# Mutating a minibinder against a helix-turn-helix DNA-binding domain protein

The target is a helix-turn-helix DNA-binding domain protein.

Target sequence: MSDNQATDGPRFPHVHVELVGQDGNAMSIIGRVAAALRGGGADTREVNQFVNEAMSGDYDNVIATACRWVEVS

Starting binder: SPKINDAEPVRRELRRLIKKVRKNPKHADEFGAKADEIAEDLDSRRVMRALADIAITLEETDDDDKIQAALDNAMREIRLRLLLMRLLKLQ

All structures here are computed, and each verdict on binding is a prediction from the modeled interface, not a measurement.

## Around target N25, M27 and S28

The first mutant is L51→E, in binder helix 3, where the leucine just grazes target M27. It ranks worse than the starting design, which remains the current lead. The model cannot place this mutant with confidence. A carboxylate is probably a poor neighbor for the greasy methionine, and it may also disturb the binder's own packing.

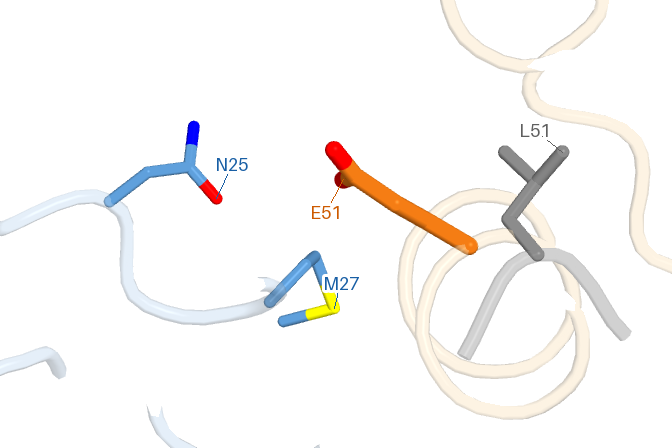
L51→E near target N25 and M27, with the old side chain gray, the new one orange and target residues blue. In every panel, a dashed line is a polar contact in that particular model; the text follows the consensus of the predictions, so the two can differ.

D29→N changes a helix 2 residue that hydrogen-bonds to target S28 and, through its backbone, to target N25. The mutation is predicted to strengthen binding and gives a new lead. Asparagine keeps both bonds and adds one to the backbone of target D23. The likely advantage is that an amide can donate a hydrogen bond and brings no negative charge near that aspartate.

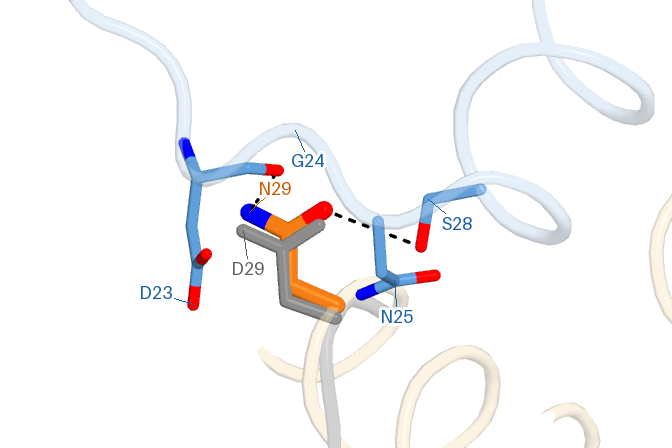
D29→N with target D23, G24, N25 and S28.

Next comes G32→A/A33→G/E60→D. In helix 2, G32 lightly touches target N25, M27 and S28, and A33 brushes N25. In helix 3, E60 rests on target A35 and forms a salt bridge with R38. This mutant ranks far lower than the current lead, and its binding mode is uncertain. Alanine could crowd a tight spot, glycine could loosen the helix, and aspartate could fall short of R38, but their effects cannot be separated.

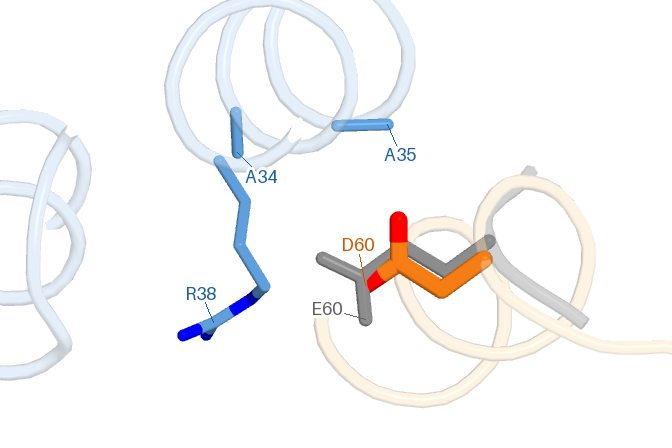
E60→D, laid onto the earlier design's pose, with target A34, A35 and R38.

## Helix 1, the start of helix 2 and the N-terminus

K19→R sits in helix 1, where the lysine has no lasting contact with the target. The ranking is essentially unchanged, so the lead keeps K19. Arginine makes no steady contact either, and it preserves the charge.

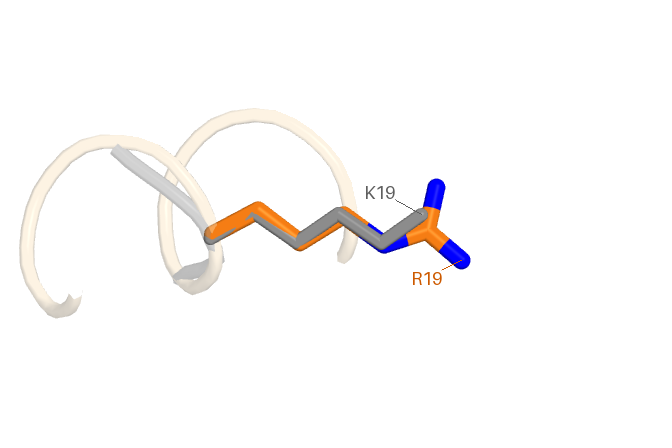
K19→R, with no target residue close enough to draw.

A28→I alters a helix 2 residue whose backbone hydrogen-bonds to target S28. It is expected to hurt and is not kept. The backbone bond survives, so the contacts do not explain the drop. Possibly a bulky, β-branched side chain fits this part of the helix less comfortably than alanine.

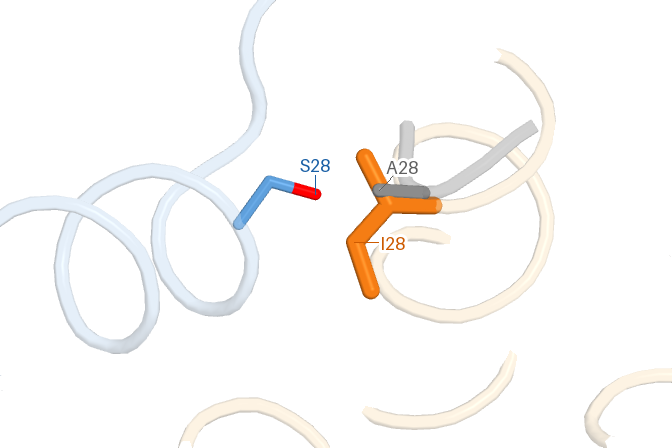
A28→I beside target S28.

With K3→R, the change is in the N-terminal loop, at a lysine with no steady hold on the target. It is predicted to be harmless but no improvement, and the lead stands. Arginine also finds no partner, as might be expected of a like-for-like swap outside the interface.

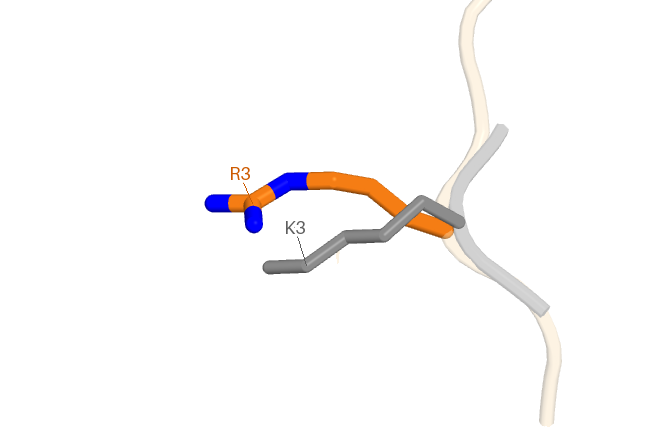
K3→R, with no target residue in drawing range.

## The target M55 patch, the S28 edge and helix 4

R45→F replaces a helix 3 arginine that lies against target M55 and hydrogen-bonds to its backbone. The mutant ranks far worse, so R45 stays. No reliable docked arrangement emerges. Phenylalanine can pack well with methionine, but its ring cannot donate that hydrogen bond and may be too rigid to lie where the arginine does.

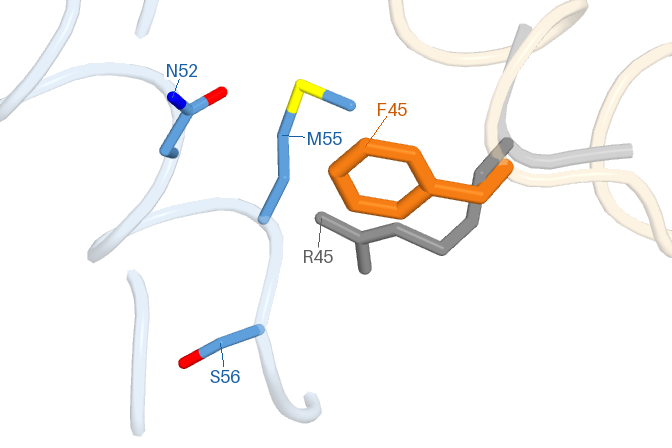
R45→F with target N52, M55 and S56.

A28→I/D62→T revisits the alanine whose backbone bonds to target S28, along with a loop aspartate that has no steady target contact. The pair ranks about level with the current lead and is not adopted. I28 retains the backbone bond, and T62 picks up no contact. Since A28→I alone ranks lower, the threonine may be offsetting its cost.

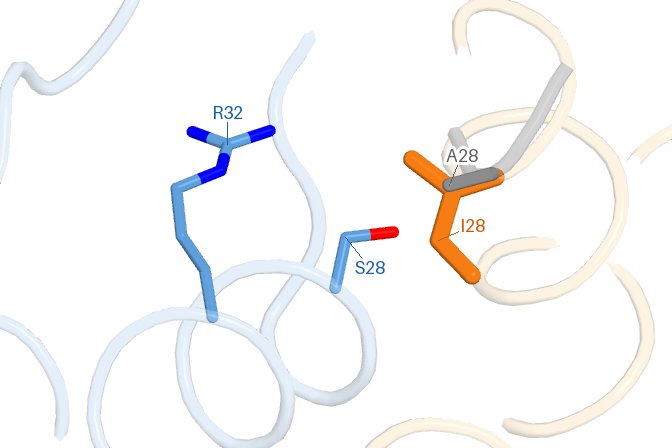
A28→I from the double mutant, with target S28 and R32.

In helix 4, L80→R replaces a leucine that does not consistently touch the target. This one is expected to help, and it becomes the lead. The arginine makes no steady contact either, leaving the gain unexplained at the interface. Added positive charge or an effect on the binder's fold could contribute.

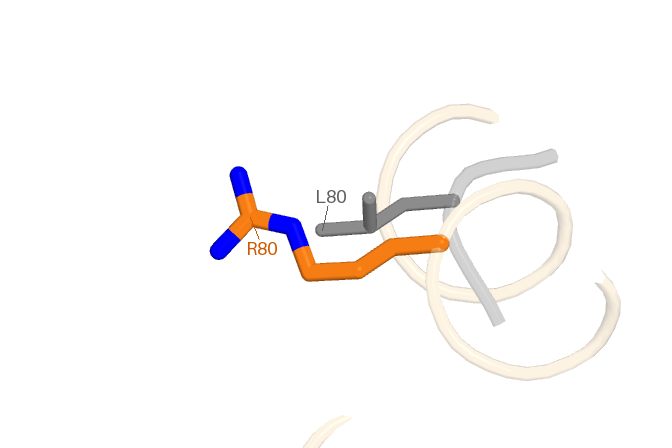
L80→R, with no target residue near enough to show.

## Helices 2 and 3 and nearby positions

A33→H enlarges a helix 2 residue that only skims target N25. The mutant ranks lower, and the lead keeps its alanine. Histidine does pack against N25, so more contact is not automatically better. It favors helices less than alanine does, which may outweigh the extra packing.

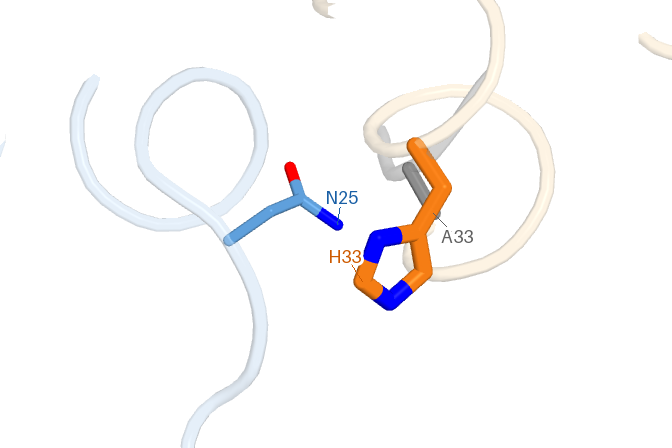
A33→H next to target N25.

G32→P/A52→P changes both interface helices. G32 sits lightly against target N25, M27 and S28, while A52 grazes target M27 and I30. The pair is predicted to weaken binding greatly and is dropped. The model gives no dependable placement on the target. Proline lacks the backbone NH needed within a helix, so either mutation, or both, could distort the binding face.

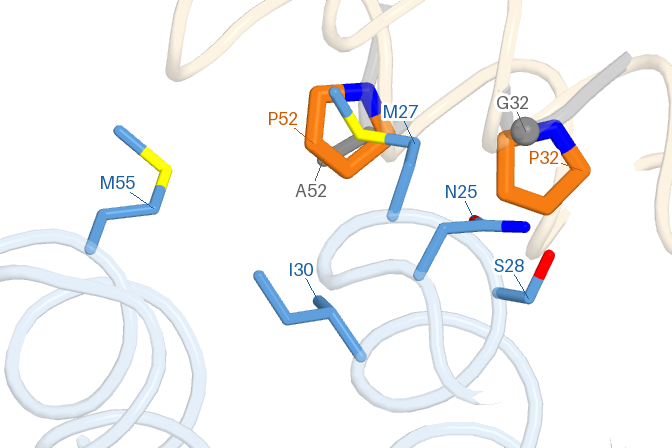
G32→P/A52→P, laid onto the earlier design's pose, with target N25, M27, S28, I30 and M55.

R22→K/S44→D involves a helix 1 arginine and a loop serine just before helix 3, neither in steady contact with the target. The mutant ranks higher and takes over as the lead. Neither new residue engages the target. Aspartate often stabilizes the start of a helix, so D44 might steady helix 3, but neither mutation is tested alone.

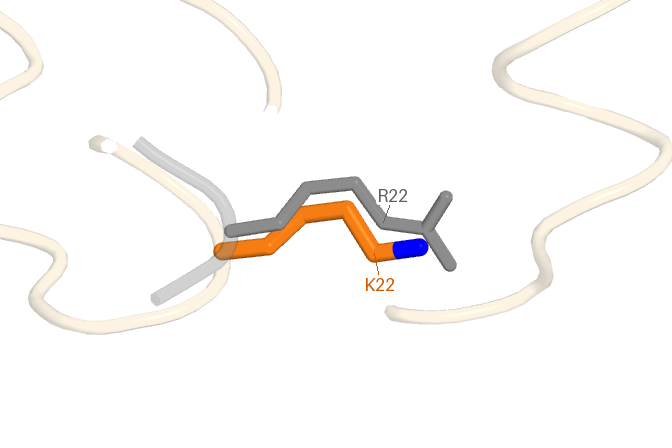
R22→K, with no target residue close enough to appear.

R49→L swaps out a helix 3 arginine that hydrogen-bonds to target N48 and N52 while packing against V51 and M55. It ranks far worse than the current lead, which keeps R49. How this mutant would dock is unclear. Leucine offers hydrophobic surface but is shorter and has no side-chain donors, so it probably leaves both asparagines without their partner.

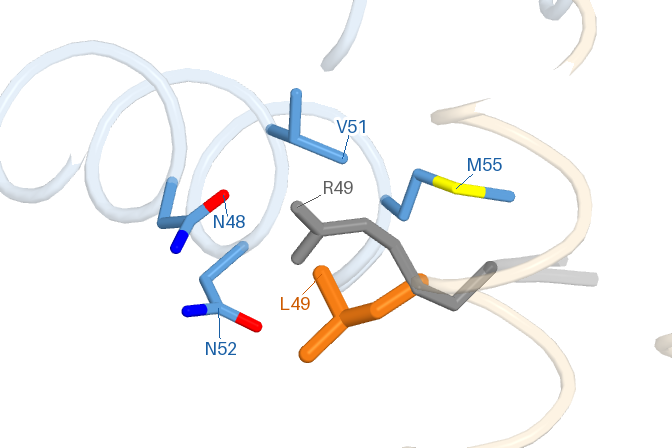
R49→L with target N48, V51, N52 and M55.

## The binder's periphery and the target A34 patch

D62→T now appears alone, at the loop position after helix 3 that has no steady target contact. It is predicted to be helpful and joins the lead. Threonine forms no lasting contact, so any benefit is presumably indirect, through loop shape or the loss of a negative charge. This fits the idea that it offsets A28→I in the earlier pair.

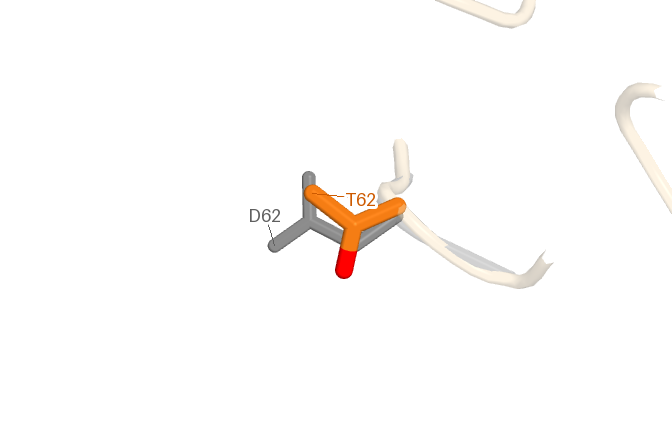
D62→T, with no target residue within drawing distance.

E13→D/L83→R/K89→G changes helix 1, helix 4 and the C-terminal loop, at residues that all lack steady target contacts. The triple mutant ranks better, and all three mutations are carried forward. The replacements make no such contacts either, so the interface offers no explanation. L83→R resembles L80→R, but it cannot be credited separately.

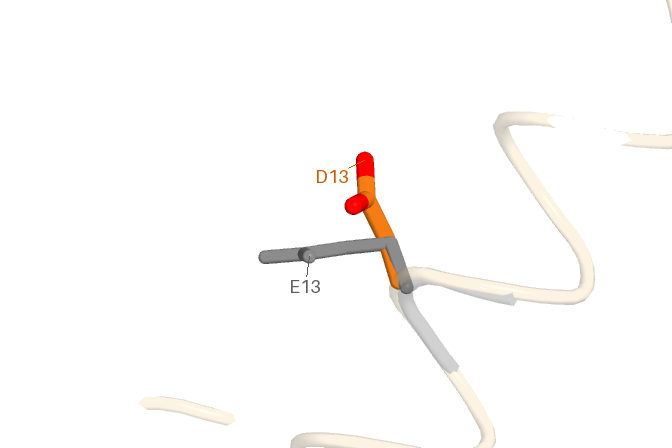
E13→D from the triple mutant, with no target residue nearby to draw.

I56→V removes one carbon from a helix 3 side chain that rests on target A34. The mutation is expected to hurt, so I56 stays. Valine still packs against A34, and elsewhere binder N29 gains packing with target D23. The smaller side chain probably fills the space over the target helix less completely.

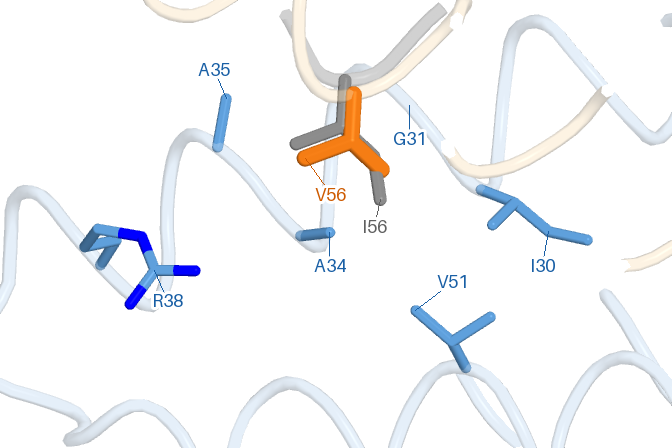
I56→V with target I30, G31, A34, A35, R38 and V51.

## The resulting design and what the target wants

The best design overall carries E13→D/R22→K/D29→N/S44→D/D62→T/L80→R/L83→R/K89→G. It ranks far better than the starting binder, and its interface is modeled with confidence.

Final binder: SPKINDAEPVRRDLRRLIKKVKKNPKHANEFGAKADEIAEDLDDRRVMRALADIAITLEETTDDDKIQAALDNAMREIRRRLRLMRLLGLQ

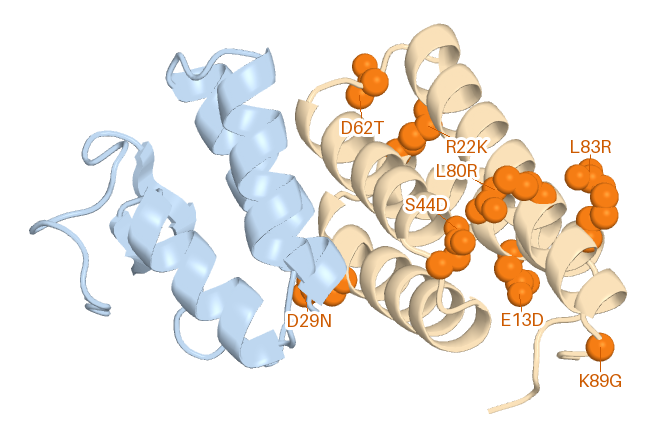
The final complex, with the target pale blue, the binder pale orange and side chains that differ from the start as orange spheres.

The predictions favor keeping the contact faces of helices 2 and 3 nearly intact. Of the retained mutations, only D29→N touches the target steadily, and the rest seem to act indirectly.

On helix 2, they favor a neutral amide at 29 and alanines at 28 and 33. Binder A28 and N29 hydrogen-bond to target S28, and N29 also bonds to N25, although its bond to D23 does not persist in the final model. Binder A35 packs against target M27, and D36 bonds to the backbone of A26 and M27; neither position is varied.

On helix 3, they favor arginines at 45 and 49. Both pack against target M55, as does binder M48, and R49 also touches V51 and bonds to N48 and N52. Leucine at 51 suits target M27, and isoleucine at 56 suits target A34. Binder E59 lies against target G31, R32 and A35, while E60 pairs with R38, though the need for either glutamate is not tested in isolation.

The predictions argue against trading either arginine for a hydrophobic residue, placing an acid at 51, shrinking 56, or enlarging 28 or 33. Prolines in the interface helices and replacements for G32 also look risky, although that evidence comes only from combined mutations.